# Mutating a minibinder against a restriction-modification specificity protein

The target is a Type I restriction modification DNA specificity domain-containing protein from Chloroflexi bacterium 44-23, possibly just one domain of it.

Target sequence: MQWSNLIQFTPSGNTSKYELKPGDVLFLAKGQENFACLVNQSRPNTLAANTFYILRARPGSILPDYLAWWLNQTSAQEWIRLNRSGSSLPFLSVSALSRIEVPIPGIEIQRKIGDLEMLRKKEADLLGLYLSKKSVLIQTVCLNAIIE

Starting binder: MSILRELIKNNERIIEKLKQPTGNPATRKLYAKLIKVLEREIEHYHQQIEALRELADDLGDFDDFDDDFDDFDDFDR

Computed backbone of the complex, before any changes:
Amino acid sequence: MQWSNLIQFTPSGNTSKYELKPGDVLFLAKGQENFACLVNQSRPNTLAANTFYILRARPGSILPDYLAWWLNQTSAQEWIRLNRSGSSLPFLSVSALSRIEVPIPGIEIQRKIGDLEMLRKKEADLLGLYLSKKSVLIQTVCLNAIIE
Amino acid sequence: MSILRELIKNNERIIEKLKQPTGNPATRKLYAKLIKVLEREIEHYHQQIEALRELADDLGDFDDFDDDFDDFDDFDR
Repeated sequence: MQWSNLIQFTPSGNTSKYELKPGDVLFLAKGQENFACLVNQSRPNTLAANTFYILRARPGSILPDYLAWWLNQTSAQEWIRLNRSGSSLPFLSVSALSRIEVPIPGIEIQRKIGDLEMLRKKEADLLGLYLSKKSVLIQTVCLNAIIE
Repeated sequence: MSILRELIKNNERIIEKLKQPTGNPATRKLYAKLIKVLEREIEHYHQQIEALRELADDLGDFDDFDDDFDDFDDFDR
């Protein structure tokens, strides 16, 4: 079963009229980086760039967080790099994107991968916050040592 | 301090997902190794919580640092 039959593509050229919904996958189609990112909150009037596709899974099809995870894996990214066009400003067409092979394992495997990816990202965010706060504390201590 | 507790909780959720049954013996072995790493990280986070509690107690004797700790204490508040 081709995965492209399981999702709705929305071209970036008409993005000012589309609201981002939880479960949408944004795909950066234009430029040197072509990553996917999961929308986890409704974002009225926030999708403005003509460089994104909105990938909206049909009910009961592929899980959106699994799809985003797969599109960011090394093999998917290598395929995207080889199939985008343009030399100075690369662009992956909807037609090209719809041809990428996406493994569709059973729903429980998709769910497990999506859950692990969410937890991996949450860990990265928490570590970033912790290091940022610790850095501020260290700098404050140093600044206080020179004030006198 | 609440951020370190959230990191512990997040690692515990990852461990929970990794303990779910799988039929592949090689995958189970990799999961067991990763669980050990995550458990070691949890122990490290507990040690960091204790170290920060000791620093907060010490700074209670030195008024000059009260403002500096408010940023840490606001993580969960």

All structures and changes in binding here come from computation, not experiment. The binder has 77 residues, so any residue numbered above 100 belongs to the target.

The binder's first helix lies along a helical stretch of the target. At one end, I3, L4, E6 and L7 cover target L126, L127, L129 and Y130. Midway, N10 hydrogen-bonds to the backbone of target L119, a residue that R13 and I14 also touch. Farther along, K17 and L18 meet target L116, and K17 pairs with D115. The second helix sets Y31 against target K112, E41 near the like-charged E123, and Q48 against Y130, while the third contributes F72. This design is the first reference, the running best against which mutations are judged.

## 1. F69->Y/F72->Y/F75->I

In the binder's third helix, F69 grazes target L137, F72 rests on K133, K134 and L137, and F75 has no lasting contact. Predicted binding is about the same, and the reference stays. None of the new residues holds the target, but binder F65 now reaches Y130 and K133, perhaps compensating.

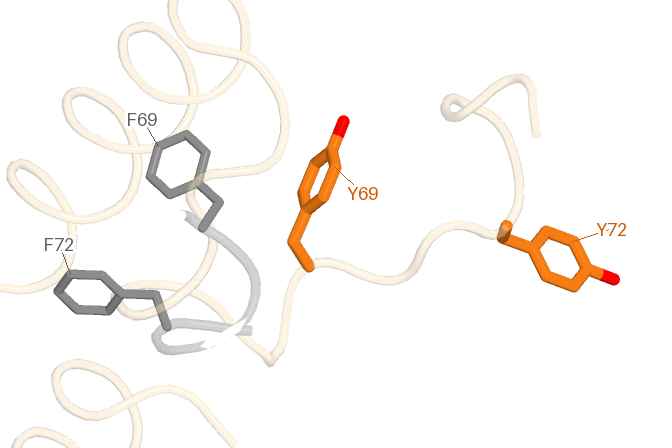
F72->Y and F69->Y, with the old binder laid onto the new pose, old side chains gray and new ones orange; target residues, blue in close-ups, are too distant to draw here. In every panel, a dashed line is a polar contact in that particular model; the text follows the consensus of the predictions, so the two can differ.

## 2. R28->D

Binder R28, in the second helix, has no stable contact with the target. The design is predicted to bind more tightly and becomes the reference. D28 makes no contact either, so the contacts do not explain the benefit of reversing this charge.

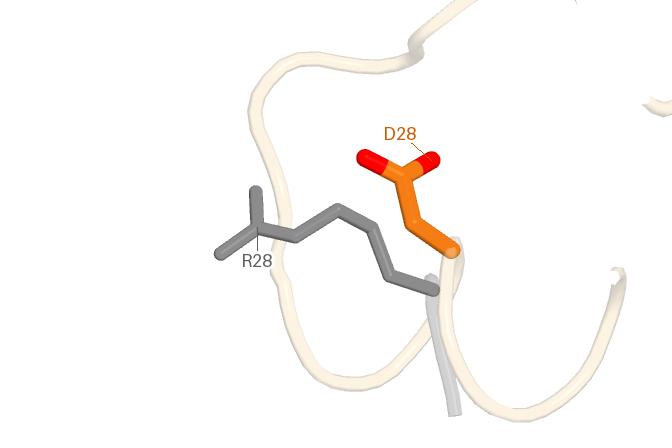
R28->D, with no target residue near enough to draw.

## 3. E6->Q

In the reference, first-helix E6 lies against target L126 and forms a salt bridge with K122. Predicted binding is stronger, and the mutation is carried forward. Q6 keeps L126 without the salt bridge, while binder F62 replaces F69 on target L137. A neutral amide may suit the edge of a leucine patch better than a charge does.

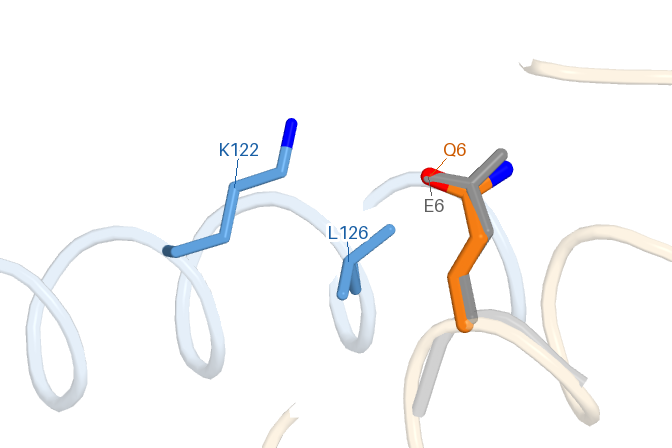
E6->Q beside target K122 and L126.

## 4. L52->F

Second-helix L52 only brushes target Y130 and L137. Phenylalanine leaves predicted binding essentially unchanged and is not kept. The ring settles on both residues, but binder L55 loses L137, so one hydrophobic contact may simply replace another.

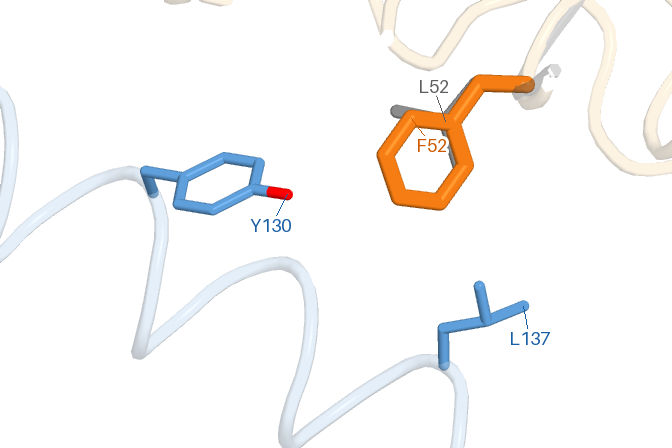
L52->F with target Y130 and L137.

## 5. L4->A

Near the start of the first helix, L4 sits against target Y130. The design is predicted to bind far more weakly, so leucine stays. A4 still touches Y130, and binder L7 joins it, but a methyl group probably buries much less of the ring.

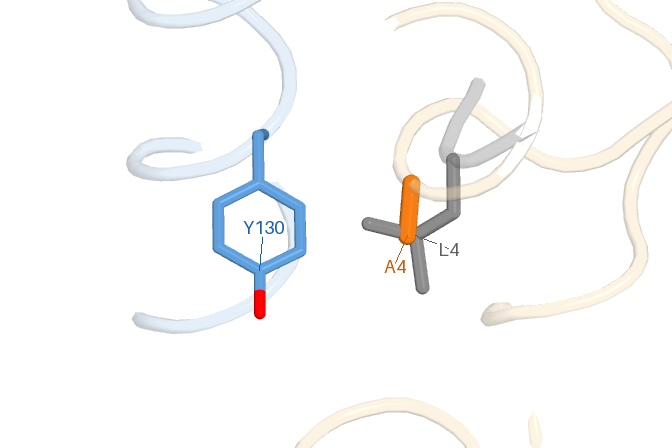
L4->A next to target Y130.

## 6. L59->V

L59, late in the second helix, makes glancing contact with target L137. Predicted binding is weaker, and the reference stands. V59 loses that contact, possibly because it is shorter; its beta-branched side chain is also less suited to a helix.

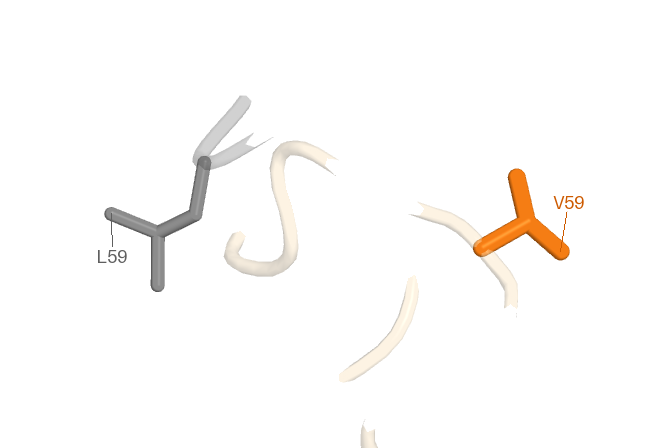
L59->V, with the old binder overlaid on the new pose and no target residue in drawing range.

## 7. L55->M

Second-helix L55 leans on target L137. With methionine, the binder is predicted to bind more weakly, and the mutation is dropped. M55 has no persistent target contact, suggesting that its flexible chain holds this spot less well than leucine.

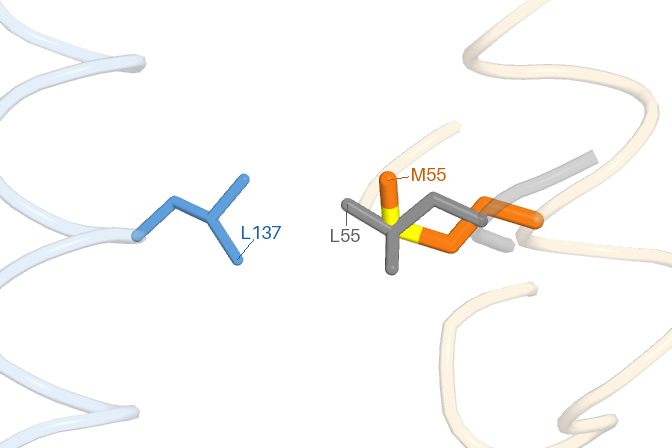
L55->M near target L137.

## 8. K17->F

First-helix K17 lies across target D115 and L116, forming a salt bridge with D115. Predicted binding is much weaker, leaving the reference in place. No reliable bound arrangement emerges, so new contacts cannot be read. A bulky, rigid ring may not fit here.

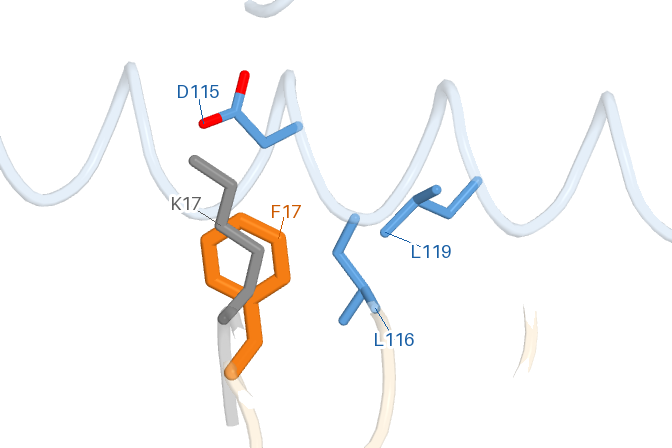
K17->F with target D115, L116 and L119.

## 9. L7->N

L7, in the first helix, nestles among target E123, L126 and L127. This design is predicted to bind far more weakly and is discarded. Its placement on the target is uncertain. The likely cost is putting a polar amide where a hydrophobic side chain covered target leucines.

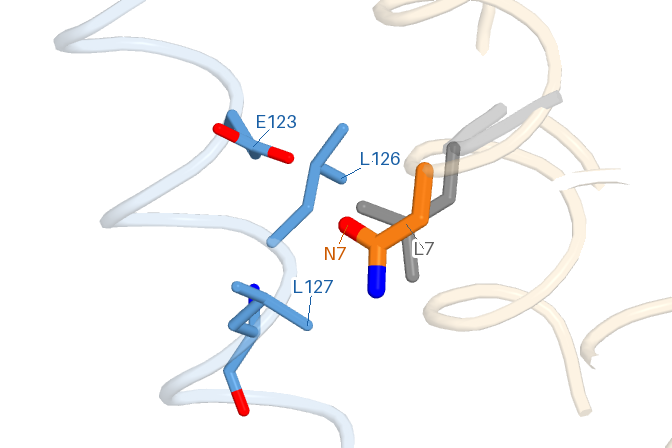
L7->N, with the variant laid onto the earlier pose beside target E123, L126 and L127.

## 10. Q6->R

Binder Q6 touches target L126. Arginine makes predicted binding weaker, so glutamine remains. R6 still reaches L126, but brings a positive charge near target K122. Since glutamate also fares worse than glutamine, this position seems to prefer a neutral side chain.

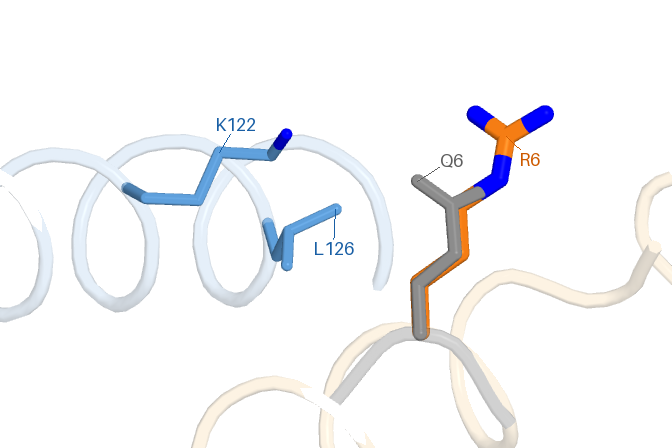
Q6->R alongside target K122 and L126.

## 11. L18->I

At the end of the first helix, L18 only skims target L116 in the reference. Predicted binding hardly changes, and leucine is retained. I18 sits more fully on L116, but the two similarly sized hydrophobic residues appear interchangeable.

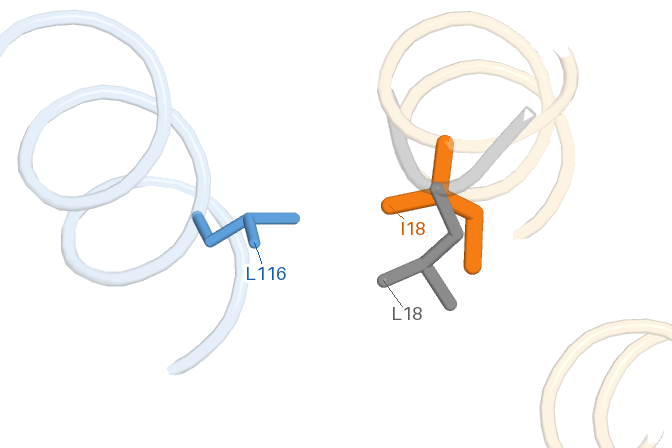
L18->I beside target L116.

## 12. K17->E

This mutation reverses the charge of binder K17, which touches target L116 and pairs with D115. The design is predicted to bind about as tightly as the reference, which stays. E17 keeps L116 and forms a salt bridge with target R111, perhaps offsetting repulsion from D115. The original pairing appears dispensable.

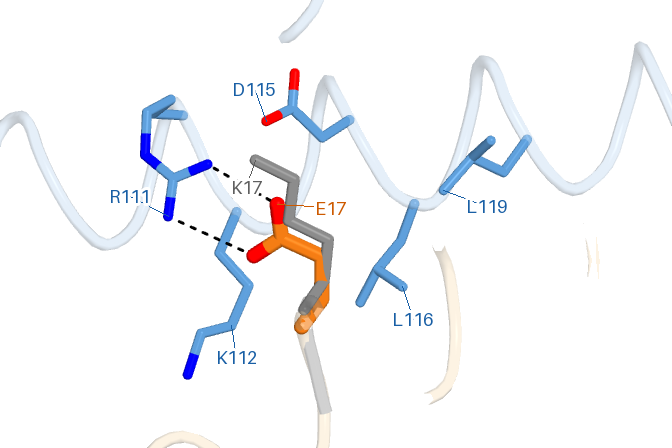
K17->E among target R111, K112, D115, L116 and L119.

## 13. N11->P

Midway along the first helix, N11 lightly contacts target E123. Predicted binding is weaker, and proline is not adopted. P11 loses that contact, nearby packing shifts, and binder Q48 loses its hydrogen bond to target Y130. Proline lacks a backbone amide hydrogen and probably distorts the helix.

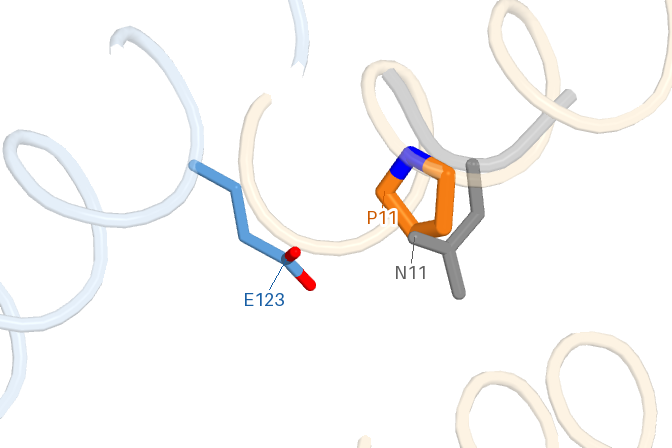
N11->P near target E123.

## 14. K17->V/Q48->E/F62->N

Binder K17 contacts target D115 and L116, second-helix Q48 hydrogen-bonds to Y130, and loop residue F62 rests on L137. The combination is predicted to bind more tightly and becomes the reference.

V17 gives up the salt bridge but lies against target K112, D115 and L116, with a backbone hydrogen bond to K112. Binder Y31 also gains K112. E48 only grazes Y130, and N62 has no lasting contact. A closer fit around K112 is a plausible reason, though no mutation can be credited individually.

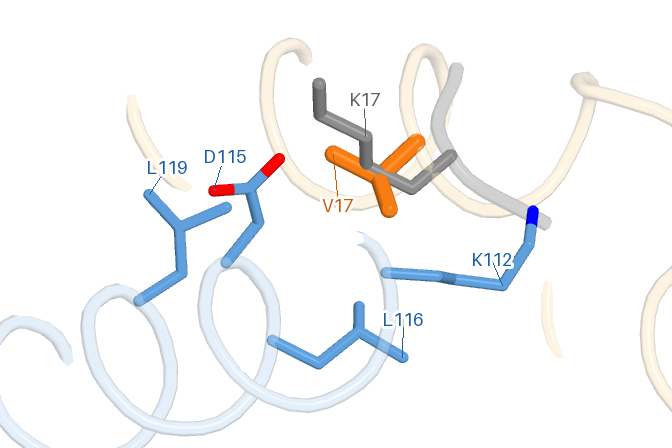
K17->V with target K112, D115, L116 and L119.

## 15. F65->I

F65, in a binder loop, now covers target L137. Predicted binding stays level, and the reference is unchanged. I65 no longer holds L137, which suggests that this loop contact contributes little.

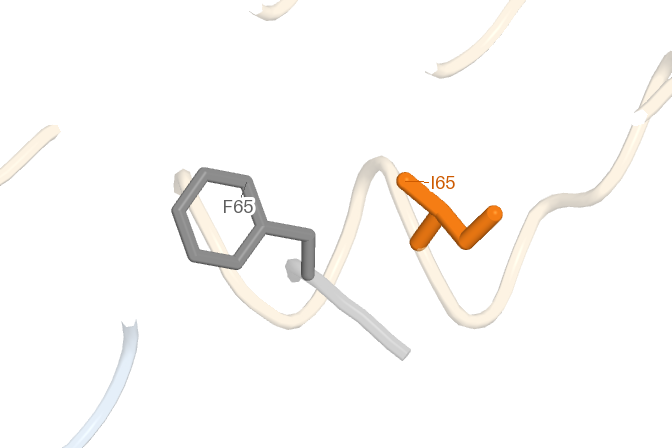
F65->I, with the old binder laid onto the new pose and no target residue close enough to show.

## 16. D58->I

Second-helix D58 has no consistent target contact. The design is predicted to bind more weakly, so aspartate stays. I58 also makes no contact, while distant binder V17 loses its hydrogen bond to target K112. The effect may be indirect; local contacts do not explain it.

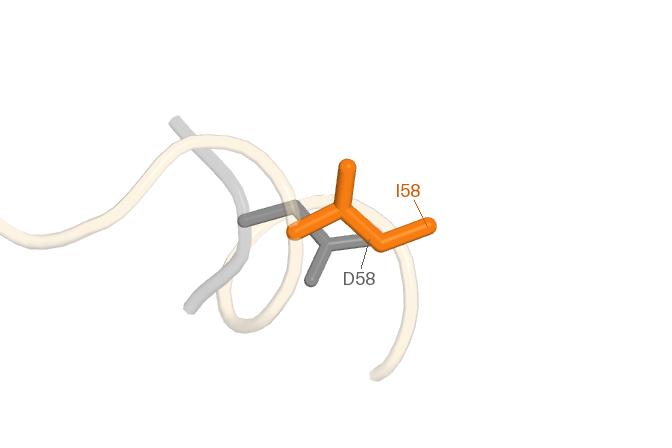
D58->I, with no target residue within drawing distance.

## 17. L18->Y/D68->Q/D71->E

Binder L18 rests on target L116, while third-helix D68 and D71 have no stable target partners. Predicted binding is far weaker, and all three mutations are dropped.

Y18 still touches L116, Q68 meets target L137 and hydrogen-bonds to T140, and E71 forms a salt bridge with K133. However, target K112 loses both the V17 hydrogen bond and the Y31 contact, and binder L55 leaves L137. The larger tyrosine may pry the first helix's end away, although this design cannot separate the mutations' effects.

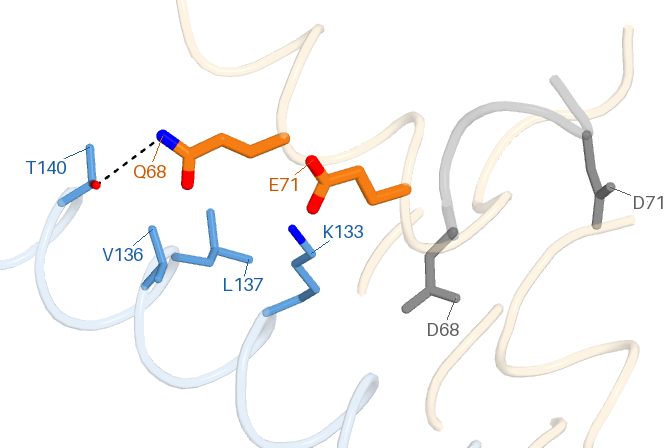
D68->Q and D71->E near target K133, V136, L137 and T140, with the old binder overlaid on the new pose.

## 18. D68->Q

Binder D68, which has no steady partner on the target, now changes alone. Predicted binding is about the same, and the reference holds. Q68 brushes target V136, L137 and T140, while binder F72 gains contacts and F65 loses L137. The previous design's loss therefore probably involves L18->Y, D71->E or the combination.

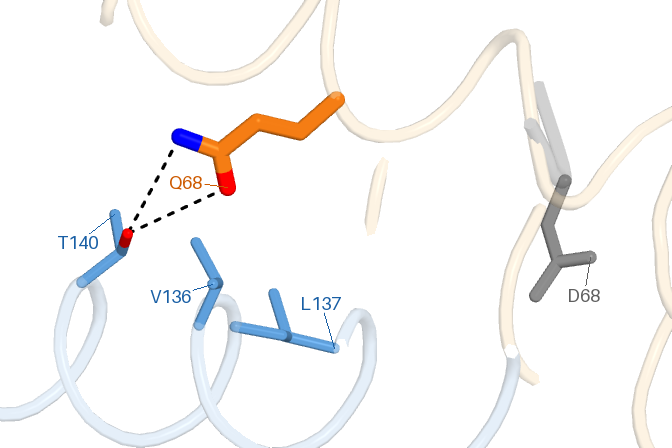
D68->Q near target V136, L137 and T140, with the old binder laid onto the new pose.

## The final design

The best is design 14, which carries E6->Q/K17->V/R28->D/Q48->E/F62->N. It is predicted to bind far more tightly than the start, with a confidently modelled interface.

Final sequence: MSILRQLIKNNERIIEVLKQPTGNPATDKLYAKLIKVLEREIEHYHQEIEALRELADDLGDNDDFDDDFDDFDDFDR

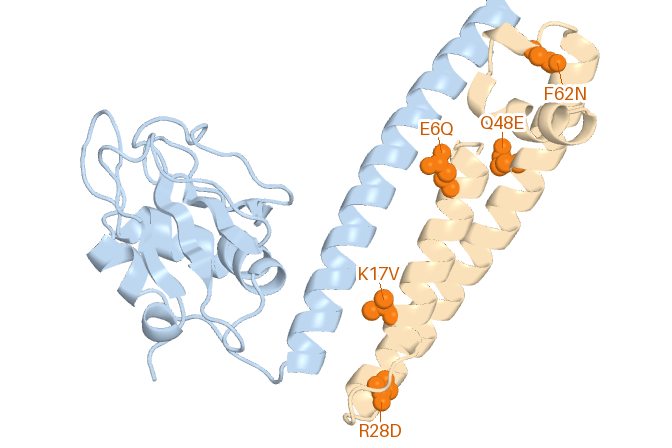
The final complex, with the target pale blue, the binder pale orange and side chains that differ from the start as orange spheres.

## What this target wants

The predictions favor an unbroken first helix laying hydrophobic side chains along the target from L116 to Y130. Leucines at binder positions 4 and 7 stand out, covering Y130 and the L126 and L127 patch. Neutral glutamine is preferred at 6. I3, N10, R13 and I14 also line the interface, but are untested.

Near target K112 and L116, the favored design has compact valine at 17, introduced together with E48 and N62, and position 18 accepts leucine or isoleucine. In the second helix, the predictions favor leucines at 55 and 59 near target L137, and aspartates at 28 and 58 for reasons the contacts leave open. Contacts from the later loop and third helix seem replaceable.

The predictions argue against shrinking position 4, making 7 polar, charging 6, or placing proline at 11. They also disfavor an aromatic ring at 17 and, less certainly, at 18. Extra contacts or salt bridges do not by themselves make predicted binding stronger.